Minibinder design against a DUF6968 domain protein

A phenylalanine on a beta strand marks this site on a DUF6968 domain-containing protein from Hyphomicrobiales. The binding surface runs from that strand and its neighbours across to a group of helices, mixing nonpolar patches with charged side chains. The binder was a three-helix protein of 69 residues.

Target sequence: MLIATRLITLIQNSNKIQVEVRLFAPIKEEADWICWYEIDWPSARRSSFAAGLDSMQAIYLAQQKIGIDIYMSNHHAKGSIYWQTPNSGYGFPVPKNGRVFLVGEDKIFDG

Starting binder: MIDEEAVDMFAHAYGNSARMAKYFMNDPEVRQDLKDAAIDYLESKGITDPDEQQEFIDAIVQKIREKMK

Computed backbone of the complex, before any changes:
Amino acid sequence: MLIATRLITLIQNSNKIQVEVRLFAPIKEEADWICWYEIDWPSARRSSFAAGLDSMQAIYLAQQKIGIDIYMSNHHAKGSIYWQTPNSGYGFPVPKNGRVFLVGEDKIFDG
Amino acid sequence: MIDEEAVDMFAHAYGNSARMAKYFMNDPEVRQDLKDAAIDYLESKGITDPDEQQEFIDAIVQKIREKMK
């Protein structure tokens, strides 16, 4: 079940493409909570998950993992992707160990 | 020129909870997911030598193992 989305803009060959980020309801699998997410990159859909001790942790960790996926992507490295305005950050929670990679409003977000 | 902050980011994504670290260690698809993401990152930085790439991946795996202690 889809519970949240965000549209980010990718500039590719001078065209603006909307990339949908999708967060799904956490699912209990045995003793673990798993929260799936998708990033609809034009080349291939990214589908992955985070696992936590409860559903709240799984959701939080999945959002951090989405943020990591974006910041570590080639699209971010090229400067061809943005959420609201170029270099304004992406608004996902930031792991403490990743603050050196952040841009814009993400620098002041304490995830 | 190993980017230790990037190592820490990947180790967080795949091992910052005990549950996630267990999936990483027990599921080859999750390990392959890390490998693919790490190689994409390194190639975006111009690092294409397989031995350098493996050294980076090994550093991530080691940090995830330390979280499971």

All structures and outcomes here were computed, with effects judged by comparing modelled interfaces, and nothing was measured. Each design made one or two replacements in the reference, meaning the best design up to that point.

At the start, the binder's first helix lay against target K65, I68, M72 and the stretch from P95 to F101. Its second helix covered target D32, I34 and F49 through L53, while its third reached target R46, S48, F49, K65, M72 and N74. Below, replacements always refer to the binder, and target residues are identified as such.

The first design combined S17N and A37I and was predicted to bind more tightly than the start. In the loop after the first helix, asparagine kept the hydrogen bond that serine had made to the backbone of target A51. On the third helix, alanine had made no lasting contact, whereas isoleucine rested against target R46. The larger nonpolar group may have filled spare room, although the two replacements were not tested separately. This design became the reference.

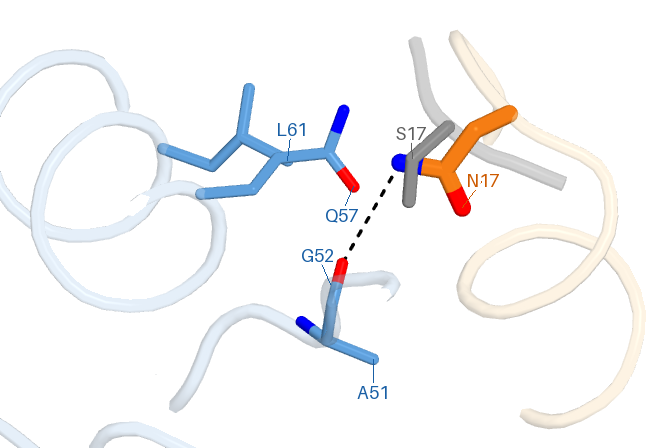
S17N near target A51, G52, Q57 and L61, with the old side chain in gray, the new one in orange and target residues in blue. Dashes in these pictures mark polar contacts in a single prediction; the discussion ignores those that don't recur across predictions.

Y23R together with I47V ranked far worse. On the second helix, tyrosine had hydrogen-bonded to target D32 and lain against target D32, I34, F49 and A51. Arginine formed salt bridges with target E29 and D32, but packed only against I34 and F49. Binder R19 also lost its own salt bridge to target D32. Loop position 47 stayed clear of the target with either side chain. The reference was kept.

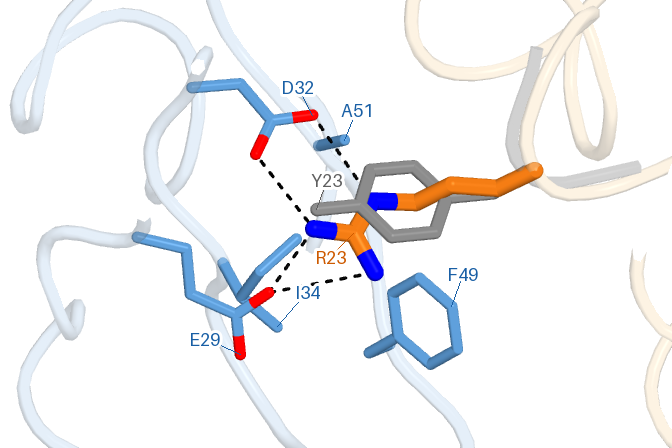
Y23R, from the design also carrying I47V, with target E29, D32, I34, F49 and A51.

On its own, Y23R was again predicted to bind much more weakly, so the arginine was enough to cause a large loss. It paired with the same acidic residues, but its packing shrank to target I34, and binder N17 lost its bond to the target A51 backbone. Exposed salt bridges compete with water, and these apparently could not make up for a flat ring covering the strands. The replacement was dropped.

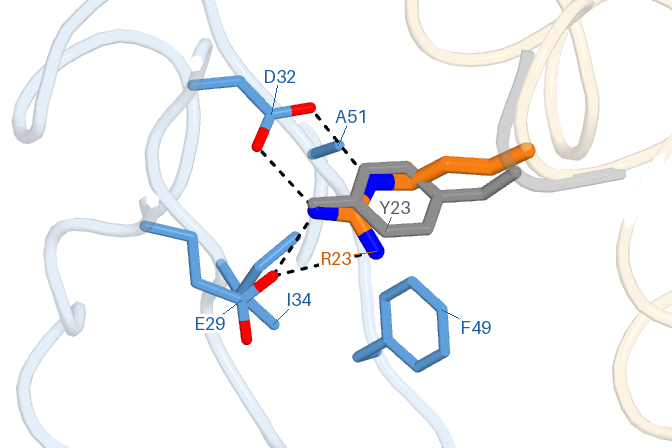
Y23R as a single replacement, with target E29, D32, I34, F49 and A51.

A design with F10M and M20W ranked far below the reference and was discarded. F10, on the first helix, had rested on target M72, and M20, on the second, had lain across target F49, A50 and A51. The new complex could not be modelled reliably, leaving no contacts to interpret. A rigid tryptophan may be too bulky where a flexible methionine had fitted, but losing the ring at position 10 could also have mattered.

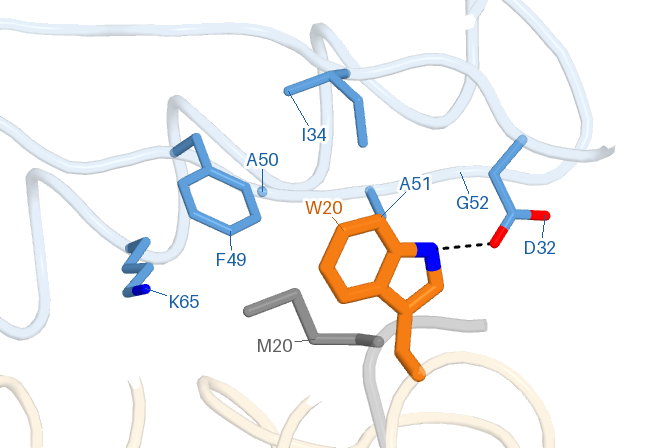
M20W with target D32, I34, F49, A50, A51, G52 and K65.

H12V and S44N, made together, were expected to hurt binding. On the first helix, histidine had hydrogen-bonded to target Q64 and touched target P95. Valine kept P95 and reached target I68, but has no group able to make that bond. On the third helix, position 44 stayed against target N74. Binder N16 took up a bond to target Q64, while binder D8 and N17 lost hydrogen bonds. Position 12 may suit a polar side chain better, though the pairing left this uncertain. Neither replacement was kept.

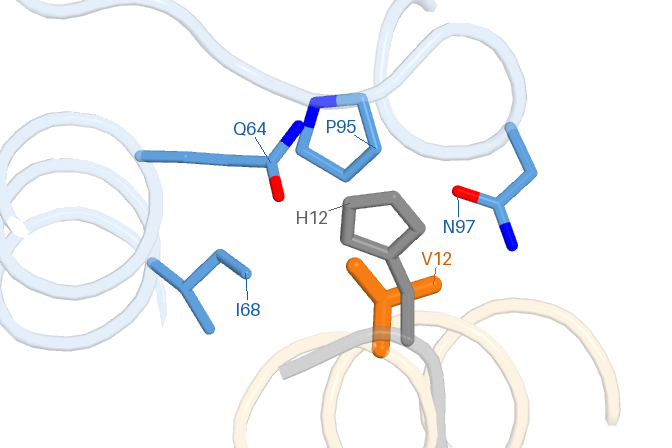
H12V with target Q64, I68, P95 and N97.

Combining A6S with Y23W was predicted to destabilize the complex severely. Position 6, on the first helix, only grazed target F101 before and after. Tryptophan still covered target I34, F49 and A51, but lost both the hydrogen bond and the packing with target D32. Binder D33 also lost its salt bridge to target K65. Position 23 seemed the likelier cause, suggesting that an aromatic ring needs tyrosine's shape and hydroxyl here. The reference stood.

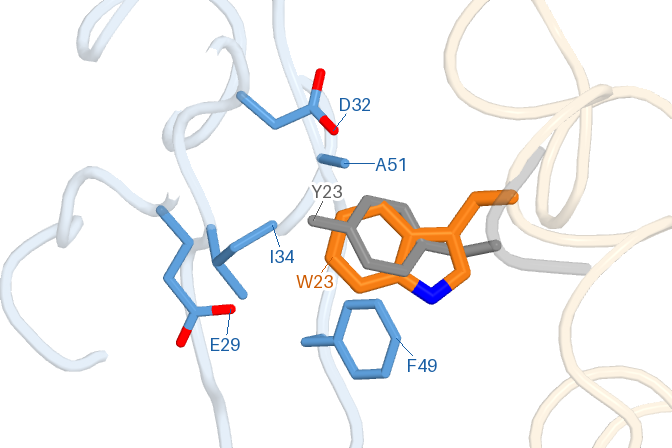
Y23W with target E29, D32, I34, F49 and A51.

The single replacement A13E ranked much worse and was rejected. This first-helix alanine had sat against target K65. Glutamate extended to target I68 and P95 as well, yet formed no salt bridge with the lysine. Confining a charged group beside nonpolar residues is costly, which may explain why a wider footprint brought no benefit.

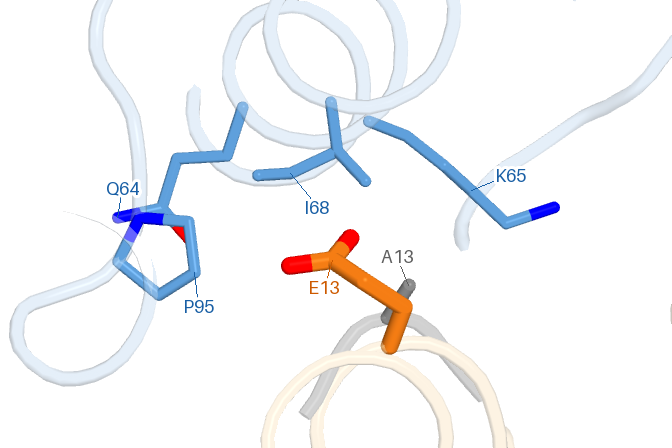
A13E with target Q64, K65, I68 and P95.

With E5I and D33H, the binder was predicted to bind far more weakly. Near the start of the first helix, glutamate had lain on target V100 and F101, and isoleucine retained only F101. On the third helix, aspartate had formed salt bridges with target R46 and K65 and a hydrogen bond with target S48. Histidine engaged only R46, through a hydrogen bond and packing. Removing the negative charge between these basic residues was a plausible cause, though it was not isolated. Both replacements were set aside.

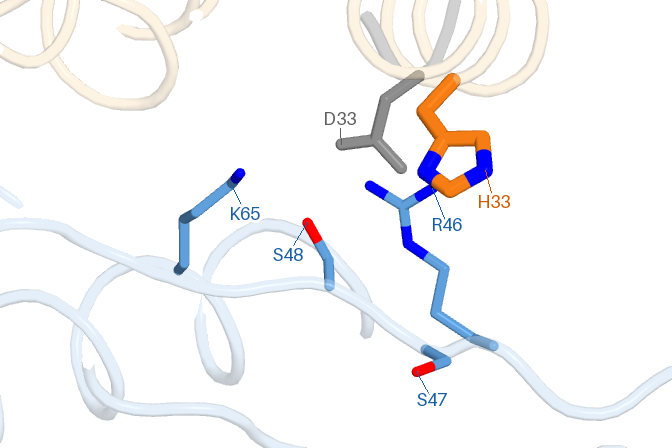
D33H with target R46, S47, S48 and K65.

The pair E5M and Y14F was expected to hurt binding substantially. Methionine preserved the contacts with target V100 and F101. Further along the first helix, phenylalanine remained against target K65 but, lacking tyrosine's hydroxyl, gave up the hydrogen bond to target R46. Binder M20 also slipped off target F49. Either the missing hydroxyl or the loss of charge at position 5 could have contributed, and the reference was unchanged.

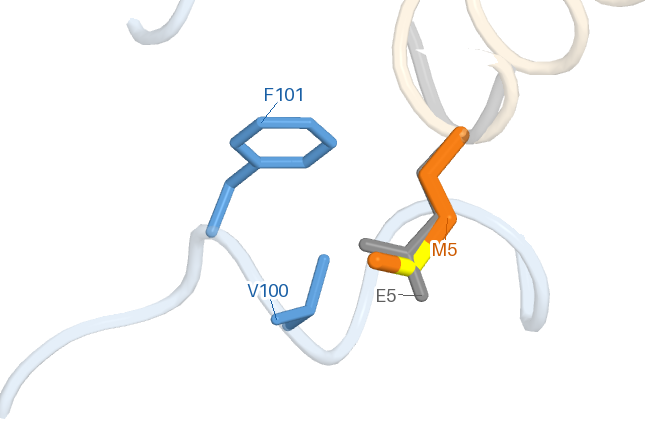
E5M with target V100 and F101.

A18K ranked about level with the reference and was not adopted. Neither alanine nor lysine at this second-helix position made a lasting contact with the target, consistent with a side chain that has room to spare.

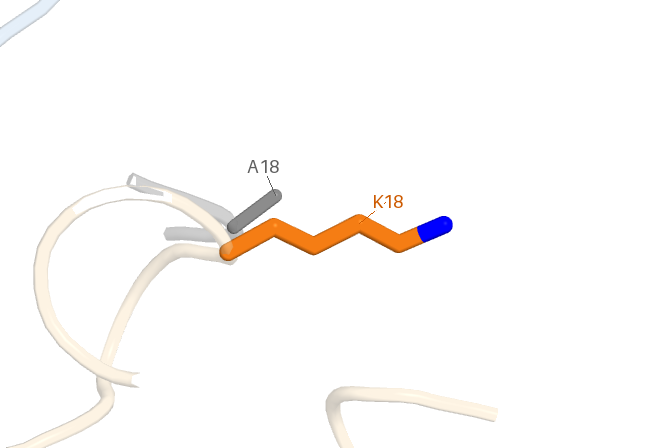
A18K, with no target residue near enough to be drawn.

M9Y was predicted to weaken binding. On the first helix, methionine had nestled among target I68, M72, G98 and F101. Tyrosine kept all of these and added target V94 and P95, so no lost contact explained the result. This largely nonpolar hollow may accept a pliable chain more readily than a rigid ring with a polar tip. Methionine stayed.

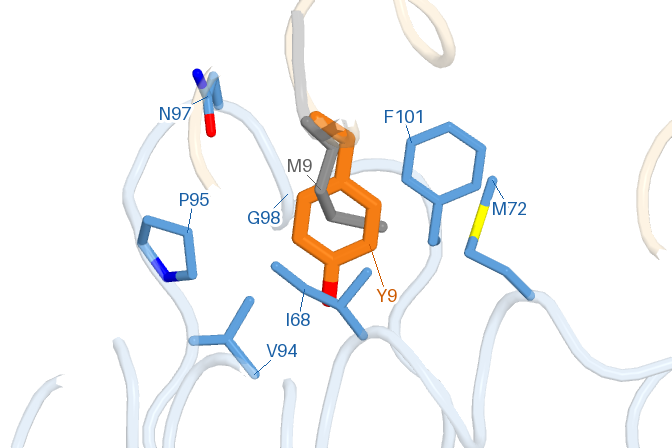
M9Y with target I68, M72, V94, P95, N97, G98 and F101.

A6L paired with A13K ranked far worse and was not carried forward. The two alanines had lain near target F101 and against target K65, respectively, and the new design gave no trustworthy binding arrangement. Lysine would bring both bulk and like charge next to target K65. Together with A13E, this suggested that position 13 has little room for a long charged side chain, although the leucine may have shared responsibility.

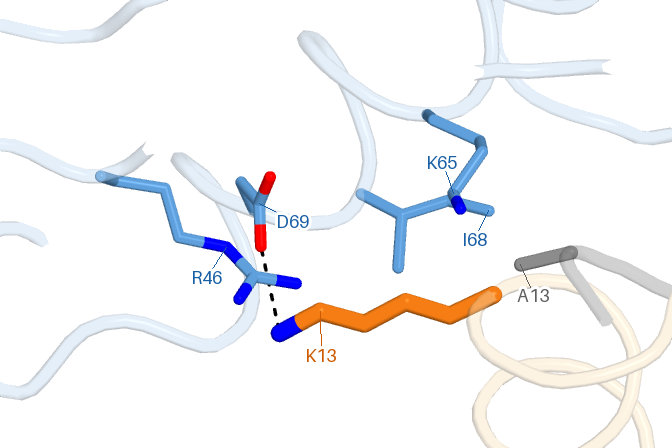
A13K with target R46, K65, I68 and D69.

For Y23K, predicted binding was much weaker, and tyrosine was retained. Lysine formed a salt bridge with target E29 and touched target I34 and F49, but left target D32 and A51. Binder R19 lost its salt bridge to target D32 as well. Like arginine and tryptophan, lysine failed to pack against that aspartate, supporting the idea that tyrosine's particular fit mattered more than complementary charge.

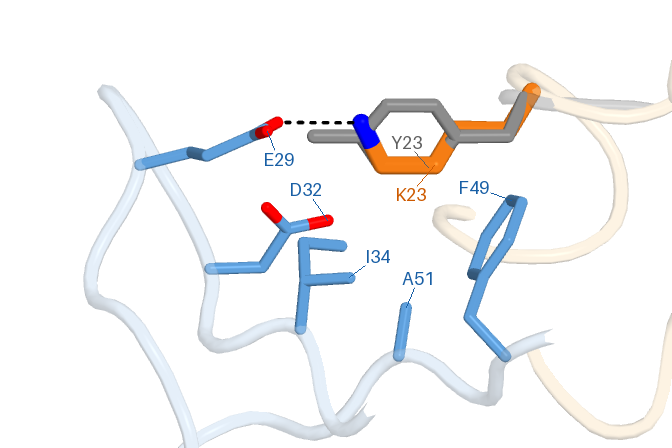
Y23K with target E29, D32, I34, F49 and A51.

H12D was predicted to stabilize the complex. Aspartate gave up histidine's bond to target Q64, stayed against target P95, and hydrogen-bonded to both the backbone and the side chain of target N97. Binder M9 gained contact with that asparagine and binder I37 with target M72, while binder D8 lost its backbone bond to target N97 and binder A13 and Y14 stopped packing on target K65. A short carboxylate is well suited to accepting bonds from amide groups, something the earlier valine could not do, and this probably outweighed the losses. The design became the new reference.

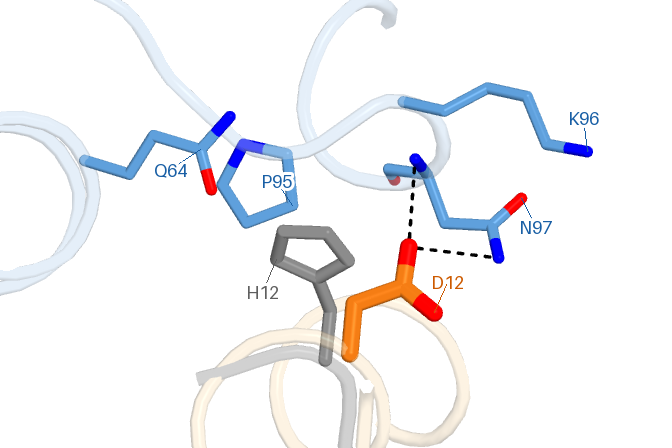
H12D with target Q64, P95, K96 and N97.

E5Q with D33A ranked worse than that reference. Glutamine stayed on target V100 and F101 and added a hydrogen bond to the target N97 backbone, while binder D12 lost its own bond to that backbone. Alanine at position 33 abandoned every link to target R46, S48 and K65. The result again pointed to the aspartate's value, but both designs that removed it also altered position 5, so the effects could not be separated. Neither replacement was carried on.

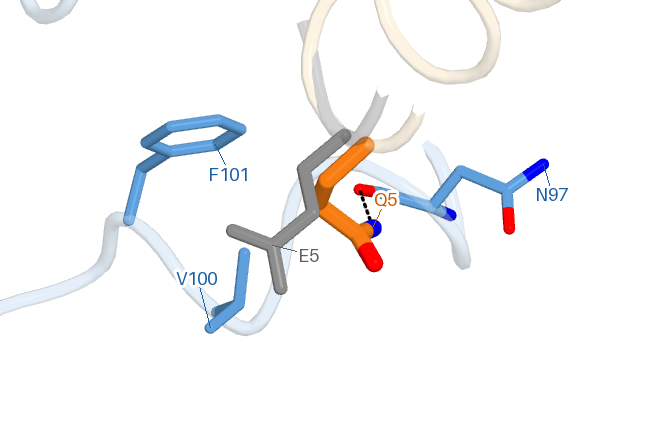
E5Q with target N97, V100 and F101.

A design carrying A18K and D40P was predicted to bind more tightly, and it became the reference. Lysine again stayed off the target. On the third helix, aspartate had only brushed target M72, S73 and N74, and proline likewise only brushed M72 and N74. However, neighbouring binder Y41 gained a backbone-to-backbone hydrogen bond with target M72 and settled against target F101. Binder Y14 exchanged a hydrogen bond to target K65 for packing. Proline restricts the backbone and may have repositioned Y41. A18K had been neutral in an earlier reference, making D40P the likelier contributor, though it was never tested alone.

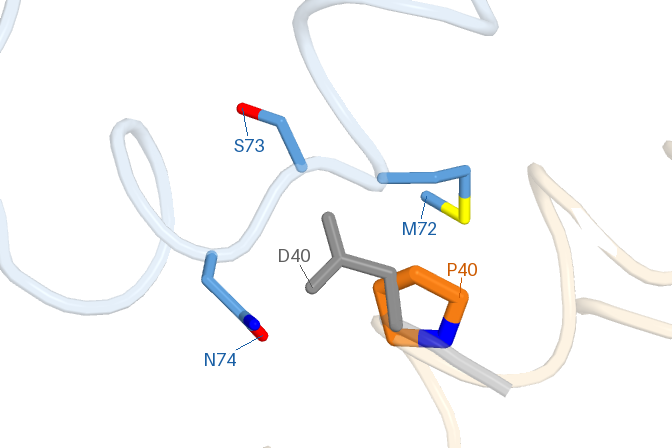
D40P with target M72, S73 and N74.

The best design overall carried H12D, S17N, A18K, A37I and D40P. It ranked far better than the start, and its interface was predicted with confidence.

Final binder: MIDEEAVDMFADAYGNNKRMAKYFMNDPEVRQDLKDIAIPYLESKGITDPDEQQEFIDAIVQKIREKMK

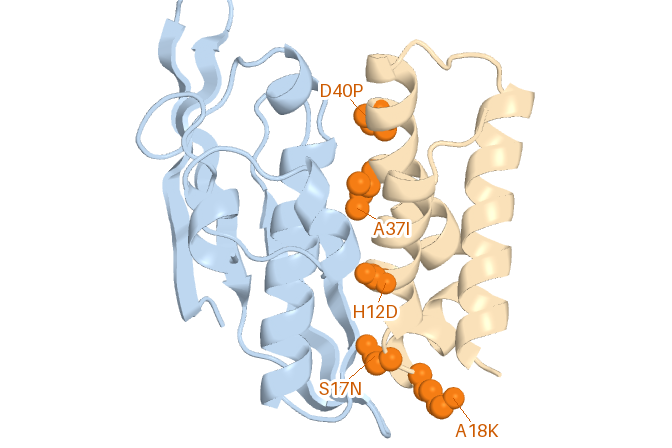
The whole final complex, with the target in pale blue, the binder in pale orange and side chains that differ from the start as orange spheres.

On the target's strands, the predictions favored tyrosine at binder position 23, covering target I34, F49 and A51 while bonding to target D32. Binder R19 and M20 completed that patch. On the helical side, they favored a flexible methionine at position 9, a small alanine at 13, and an aspartate at 12 facing target N97.

Evidence from paired replacements, which was less certain, favored aspartate at 33 between target R46 and K65, tyrosine at 14, a nonpolar isoleucine at 37, and proline at 40 beside Y41. Binder E5 and F10 remained against the target's nonpolar surface, and position 18 tolerated lysine. The predictions argued against basic residues or tryptophan at 23, long charged side chains at 13 and tyrosine at 9. New salt bridges or broader contact did not by themselves improve predicted binding on this target.